# Substitutions in a nanobody against a DUF4864 protein

The target was a bacterial DUF4864 domain-containing protein. Its binding site combined a largely helical surface with neighboring strands and loops.

Target sequence: MEITDRDRSEIRSVIERQIQAFQRDDAVSAFAFASLEIQTQFGTAEQFMQMVKIEYPAVYRPRSIIFEDVALVQGIPTQTVLLLSPNGTPFRAVYMMEKYSDGCWRIDGCYLVSIESKLI

Starting nanobody sequence: EVQLVESGGGLVQPGGSLTLSCAASGFTFSSYNMAWYRQAPGKKRELVAGITIAGRTVYDDSVKGRFTISRDNAKNSVYLQMNSLRAEDTAVYYCARINFKGFGRATKVWGQGTLVTVSS

The site included target residues Leu36 to Thr44, Tyr56 in a loop, and strand residues such as Met96 and Asp108. Numbering is sequential along each chain and follows no antibody scheme. All structures and binding effects were computed rather than measured, and are at best reasonable estimates. Each mutant was made from, and compared with, the baseline, meaning the best nanobody up to that point.

## 1. Val58→Tyr

For binding the target, Val58→Tyr was predicted to be detrimental. In CDR2, the valine had rested against target Leu36 and Gln39, whereas the mutant could not be placed reliably. The aromatic ring may have been too bulky for this spot.

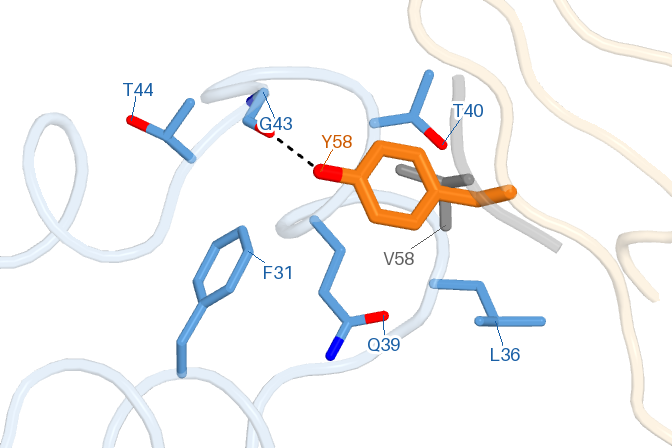
Val58→Tyr near target Leu36, Gln39 and Thr40, with the old side chain gray, the new one orange and target residues blue. In every panel, a dashed line is a polar contact in that particular model; the description keeps to bonds found in a majority of the models.

## 2. Tyr59→Leu, Phe100→His, Arg105→His, Lys108→Tyr

On this prediction, the four substitutions would weaken binding. In CDR3, Phe100 had contacted target Ile38 and Gln41, while Arg105 and Lys108 had formed salt bridges with target Asp108 and Glu37, respectively. Tyr59 in CDR2 was peripheral. No dependable pose emerged, possibly reflecting the loss of both charge pairs.

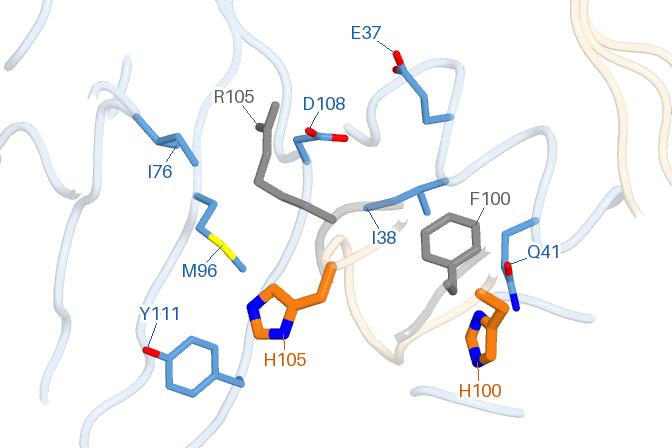
Arg105→His and Phe100→His, superposed on the baseline pose, near target Ile38, Gln41 and Asp108.

## 3. Thr52→Ser, Val58→Ile

This CDR2 pair was classed as neutral for predicted affinity. Serine, lacking threonine's methyl group, kept only a light contact with target Thr40, and isoleucine preserved the packing against target Leu36 and Gln39. The baseline was retained.

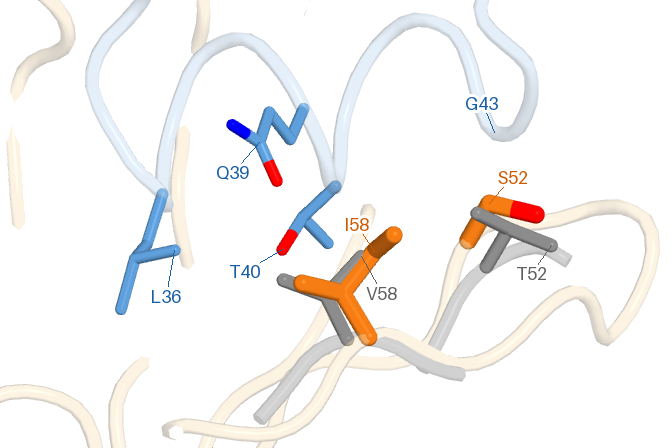
Val58→Ile and Thr52→Ser beside target Leu36, Gln39 and Thr40.

## 4. Met34→Leu

With Met34→Leu, binding was expected to be comparable. Both hydrophobic side chains left this CDR1 residue only grazing target Thr40, suggesting little direct role at the interface. The substitution was not kept.

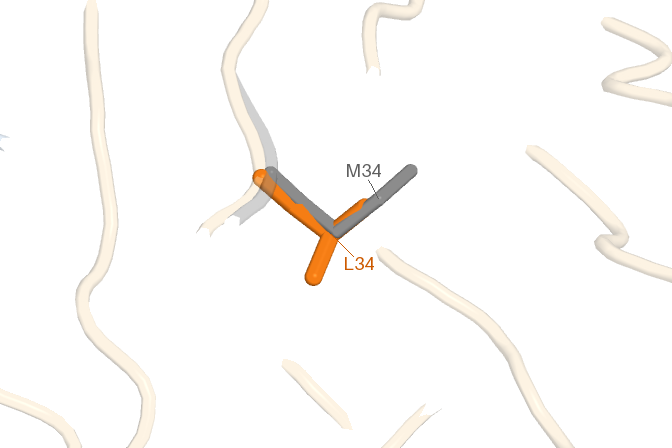
Met34→Leu, with no target residue near enough to be drawn.

## 5. Phe100→Tyr, Arg105→Asn

In terms of modelled binding, these CDR3 substitutions were detrimental, and the pose became uncertain. Tyrosine added a hydroxyl to a ring that had lain against target Ile38 and Gln41. Asparagine, short and neutral, probably could not replace arginine's packing on target Ile76 and Met96 or its salt bridge to Asp108, although the two effects were not separated.

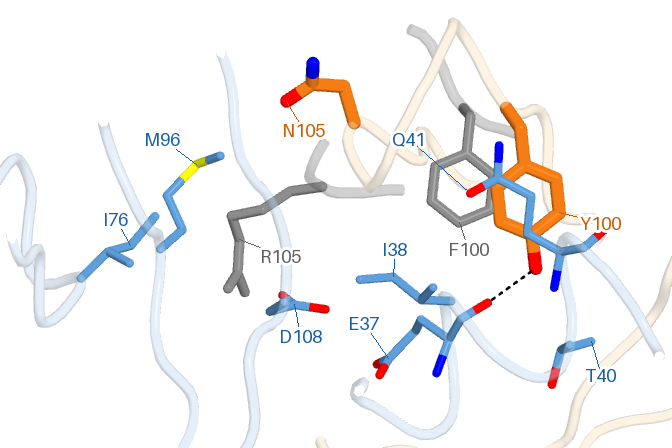
Arg105→Asn and Phe100→Tyr with target Ile38, Gln41, Met96 and Asp108.

## 6. Gly50→Ala, Arg56→His, Ile98→Leu, Gly104→Ala

The prediction indicated weaker binding for this set. Arg56 in CDR2 had lain along target Gly43 and Thr44. Gly50 and Ile98 had skimmed target Thr40, and Gly104 the target strand at Asp108 and Gly109. Crowding at either former glycine was plausible, but no reliable complex was available to check it.

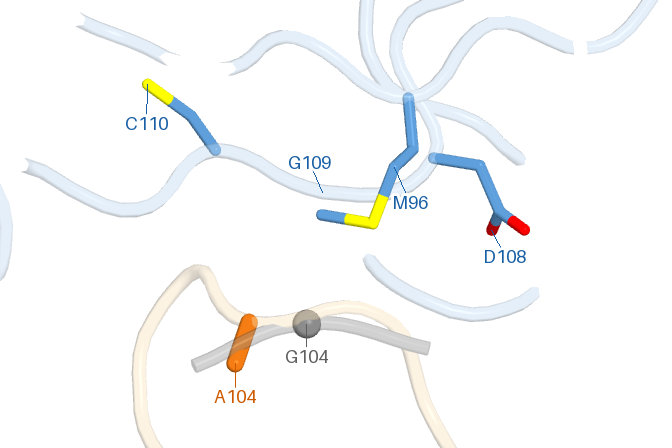
Gly104→Ala beside target Met96, Asp108, Gly109 and Cys110.

## 7. Gly104→Asn

The computed verdict on Gly104→Asn was affinity-neutral. The CDR3 glycine's faint contacts with target Asp108 and Gly109 gave way to similarly faint ones with Tyr56, Gly109, Cys110 and Tyr111. The position appeared to have room for a polar side chain, but the baseline stayed unchanged.

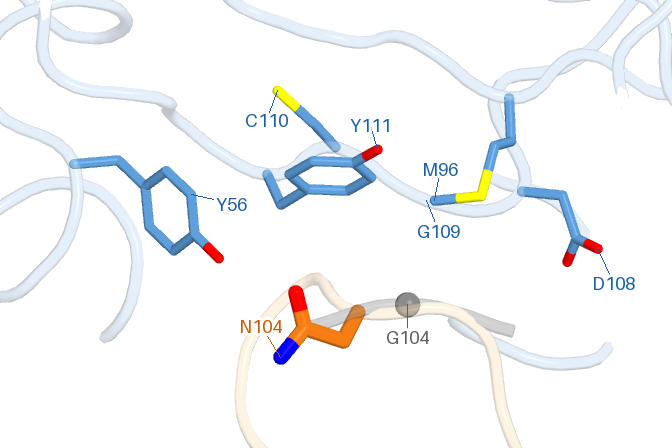
Gly104→Asn among target Tyr56, Gly109, Cys110 and Tyr111.

## 8. Thr52→Ser, Arg56→Asp

With both substitutions made, binding was expected to be poorer, and no clear pose was found. Ser52 had been tolerated in mutant 3, which cast suspicion on Asp56. Aspartate reversed the charge and was perhaps too short to follow arginine along target Gly43 and Thr44.

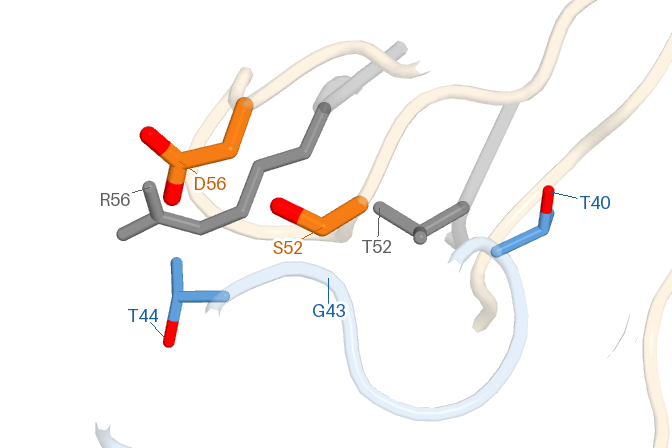
Arg56→Asp and Thr52→Ser near target Thr40, Gly43 and Thr44.

## 9. Val58→Thr, Phe103→Tyr, Thr107→Lys, Lys108→Arg

As far as predicted binding went, this combination was strongly detrimental. It put hydroxyls on two nonpolar contacts, Val58 against target Leu36 and Gln39, and CDR3 Phe103 against target Tyr56. Position 108 kept the charge that had paired with target Glu37, and Thr107 had lacked a stable partner. Without a trustworthy pose, the cause remained unresolved.

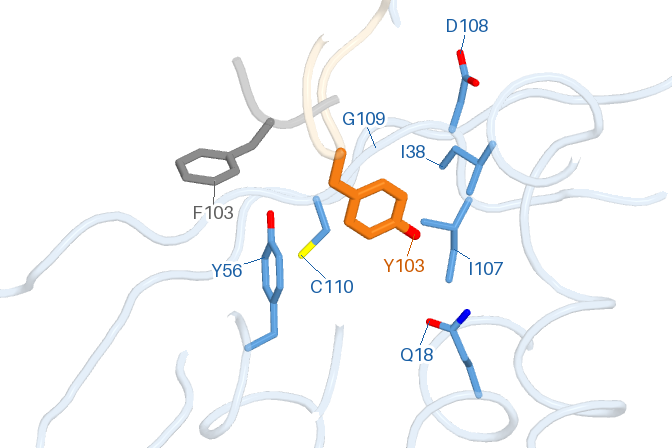
Phe103→Tyr, superposed on the baseline pose, with target Ile38, Tyr56, Ile107 and Cys110.

## 10. Phe100→Lys

On this prediction, Phe100→Lys would strengthen binding. Lysine kept the contact with target Gln41 but not Ile38. Elsewhere, Arg56 gained a hydrogen bond to the backbone of target Gly43, and Phe103 reached target Val52, so the benefit may have come from a resettling of the loops. This mutant became the baseline.

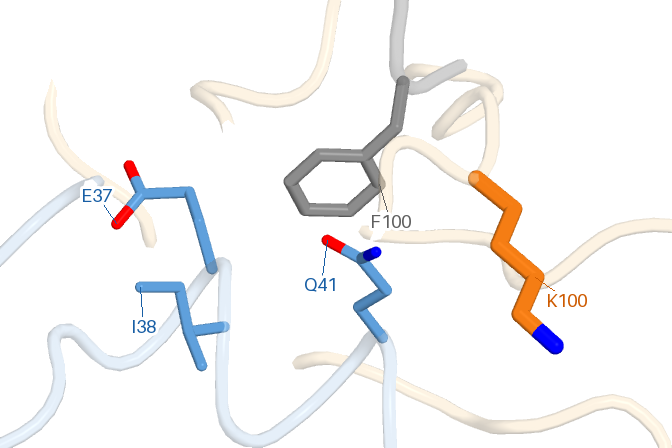
Phe100→Lys beside target Glu37, Ile38 and Gln41.

## 11. Asn33→Pro, Phe103→Leu

This pair was classed as strongly affinity-enhancing in the prediction. In CDR1, proline replaced hydrogen bonds to the backbone of target Thr40 and Gln41 with packing on Thr40. In this comparison, the baseline's Phe103 occupied a target pocket that included Ile38, Phe48, Met51 and Ile107, whereas Leu103 only packed against target Tyr56 and made a backbone hydrogen bond to it. Arg56 also lost its packing.

These reduced contacts did not explain the gain, though proline may have stiffened CDR1 in a suitable shape. Both substitutions were carried forward.

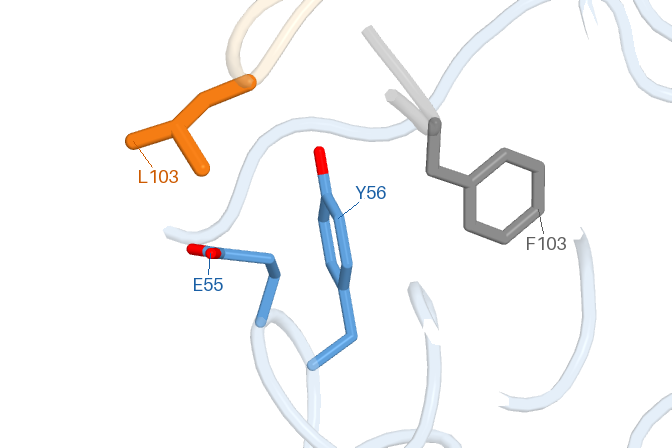
Phe103→Leu near target Glu55 and Tyr56, with the earlier binder superposed on the mutant's pose.

## 12. Thr52→Ser, Lys100→Phe, Leu103→Trp, Gly104→Gln

With these four substitutions, binding was expected to be better. Where leucine had reached only target Tyr56, Trp103 filled the pocket lined by target Gln18, Phe22, Ile38, Phe48, Met51, Val52, Tyr56, Val59, Ile107, Gly109 and Cys110, and formed a backbone-to-backbone hydrogen bond with Cys110.

Phe100 recovered the contact with target Gln41 that lysine had by then lost, and Arg56 regained its packing while giving up its hydrogen bond. Ser52 and Gln104 touched the target only lightly. Burial of the large indole ring was the likeliest contributor, though it was not tested alone. All four entered the baseline.

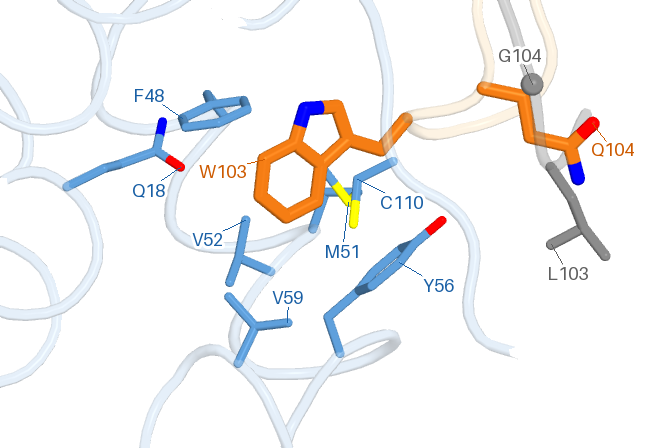
Leu103→Trp and Gly104→Gln with target Phe48, Met51, Tyr56 and Cys110, the earlier binder superposed on the mutant's pose.

## 13. Val58→Thr, Gly102→Ala, Trp103→Phe, Lys108→Arg

For modelled binding, this set was strongly detrimental. Phe103 stayed in the pocket but no longer reached target Gln18, Phe22, Val52 or Val59. Ala102 exchanged a backbone hydrogen bond to target Gln41 for contact with Met51, and Thr58 lost target Gln39. A new salt bridge from Arg108 to target Glu37 did not compensate. Incomplete pocket filling may have contributed.

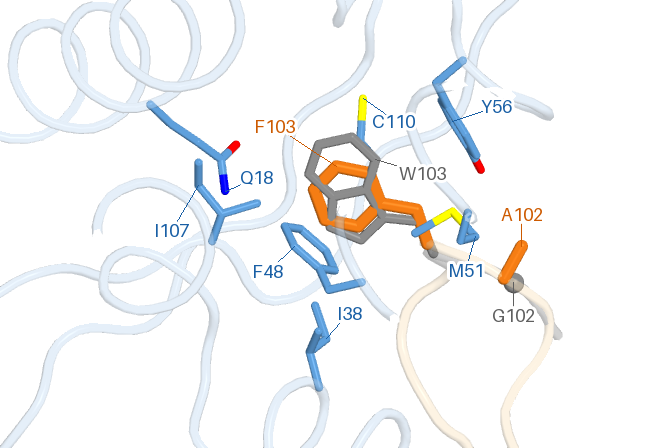
Trp103→Phe and Gly102→Ala among target Gln18, Phe48, Met51 and Tyr56.

## 14. Gly50→Phe, Ile51→Leu, Phe100→Leu, Gly102→Glu

The prediction indicated much weaker binding for this mutant and gave no credible pose. Gly50 and Ile51 in CDR2 had bordered target Thr40, while Phe100 and the backbone of Gly102 had engaged target Gln41. Large side chains in place of the glycines could have caused clashes or distorted the loops.

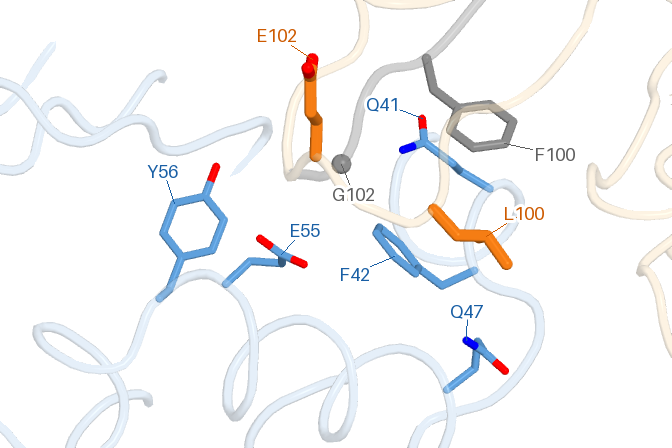
Gly102→Glu and Phe100→Leu near target Gln41, Phe42 and Glu55.

## 15. Val58→Ile

Val58→Ile was rated neutral for computed affinity. Isoleucine met target Leu36 and Gln39 just as valine had, echoing mutant 3. The extra carbon apparently added little, and valine was retained.

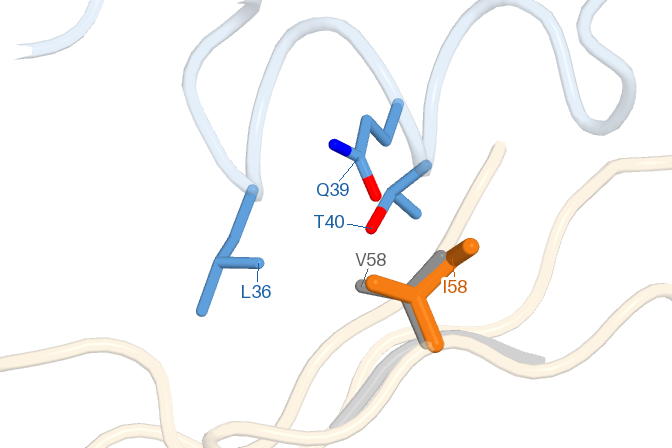
Val58→Ile beside target Leu36, Gln39 and Thr40.

## 16. Gly50→Thr, Arg56→Asn

With this CDR2 pair, binding was expected to be far poorer, and the nanobody's placement was uncertain. Threonine added a branched side chain near target Thr40, and asparagine shortened the one lying along target Gly43 and Thr44. Crowding, lost packing or both could have been responsible.

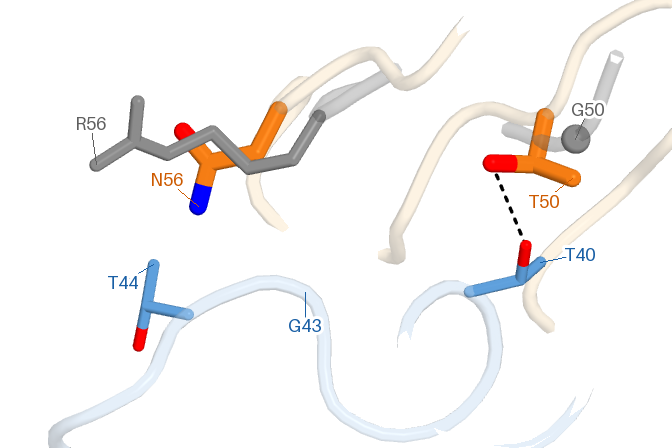
Arg56→Asn and Gly50→Thr with target Thr40, Gly43 and Thr44.

## 17. Val58→Glu, Arg105→Lys

As far as binding went, these substitutions were predicted to be detrimental. Glu58 kept target Gln39 but lost the hydrophobic Leu36. Lys105 preserved the salt bridge to target Asp108 and contact with Met96, but no longer reached Ile76. Contacts gained elsewhere did not make up the difference, suggesting that nonpolar packing mattered at one or both positions.

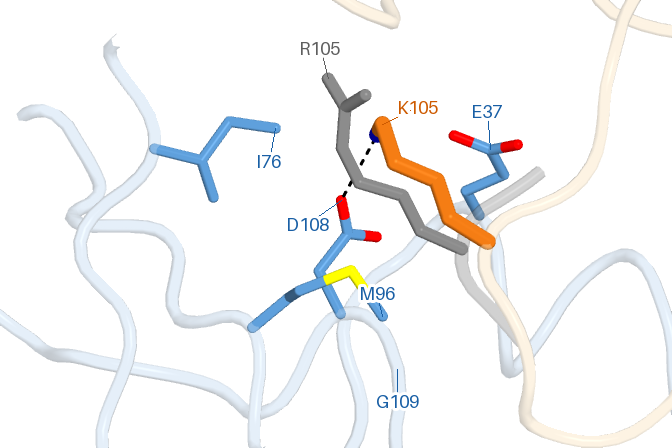
Arg105→Lys near target Ile76, Met96 and Asp108.

## 18. Gly50→His, Arg56→Ser, Ile98→Leu, Gln104→Leu

On this prediction, the combination would make binding much weaker. Gly50 and Ile98 had adjoined target Thr40, Arg56 had covered target Gly43 and Thr44, and Gln104 had made only glancing contacts. No pose was well defined, but the mutant again combined added bulk at position 50 with a shorter side chain at 56.

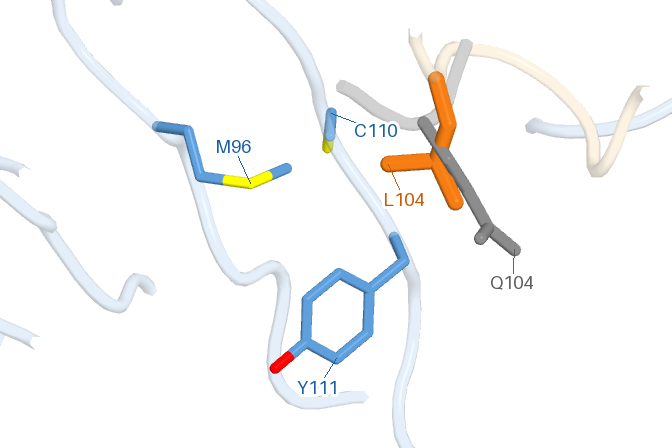
Gln104→Leu beside target Met96, Cys110 and Tyr111.

## 19. Val58→Gly, Lys108→Glu

The computed verdict on this pair was affinity-neutral. Gly58 gave up the packing on target Leu36 and Gln39, and Glu108 lost what had become a marginal contact with target Glu37. Other contacts shifted, with Ile98 and Phe100 now meeting target Glu37. Neither original side chain seemed essential in this background, and the baseline was kept.

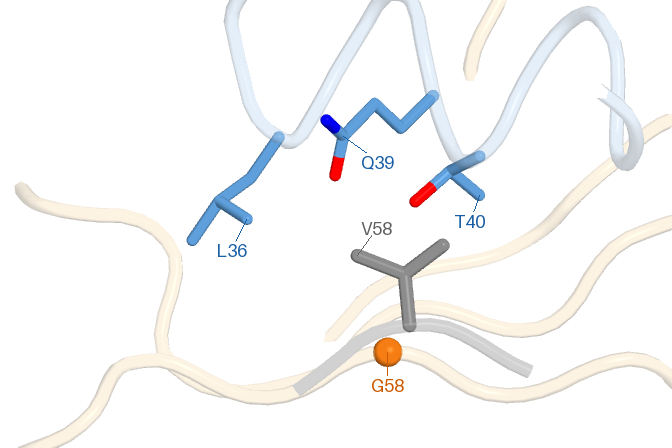
Val58→Gly near target Leu36, Gln39 and Thr40.

## The resulting design and the target's preferences

Mutant 12 was the best design overall, with predicted binding far better than that of the starting nanobody. It carried Asn33→Pro, Thr52→Ser, Phe103→Trp and Gly104→Gln, position 100 having returned to phenylalanine.

Final sequence: EVQLVESGGGLVQPGGSLTLSCAASGFTFSSYPMAWYRQAPGKKRELVAGISIAGRTVYDDSVKGRFTISRDNAKNSVYLQMNSLRAEDTAVYYCARINFKGWQRATKVWGQGTLVTVSS

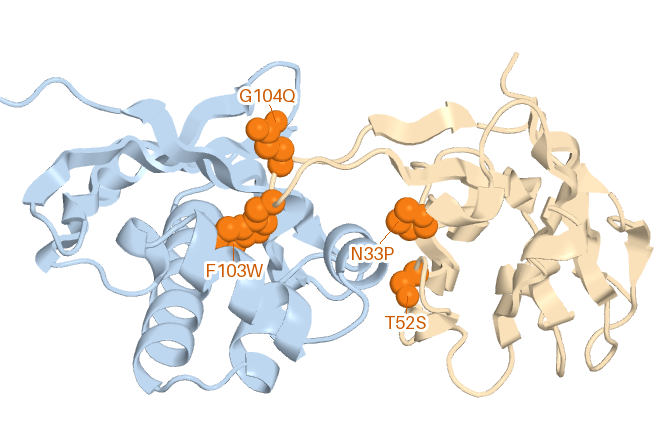
The whole final complex, with the target pale blue, the nanobody pale orange and side chains that differ from the start as orange spheres.

The predictions favored an interface centered on CDR3. Tryptophan at 103 filled the target's largely hydrophobic pocket and paired with the backbone of Cys110, while arginine at 105 supplied both a charge for target Asp108 and the reach to cover Ile76 and Met96. Pro33, Ile98, Phe100 and Gly102 engaged the target helix at Thr40 and Gln41, although lysine had been preferred at 100 in the starting background. Arg56 covered the adjoining loop, and framework Tyr37, Leu47 and Asp60 supported the contact at target Leu36 and Glu37.

The predictions tolerated serine at 52, an amide side chain at 104, and valine, isoleucine or even glycine at 58, but disfavored tyrosine there. They also argued against replacing Gly50, Arg56, Gly102 or Arg105. Every mutant that did so fared worse, although each carried other substitutions as well.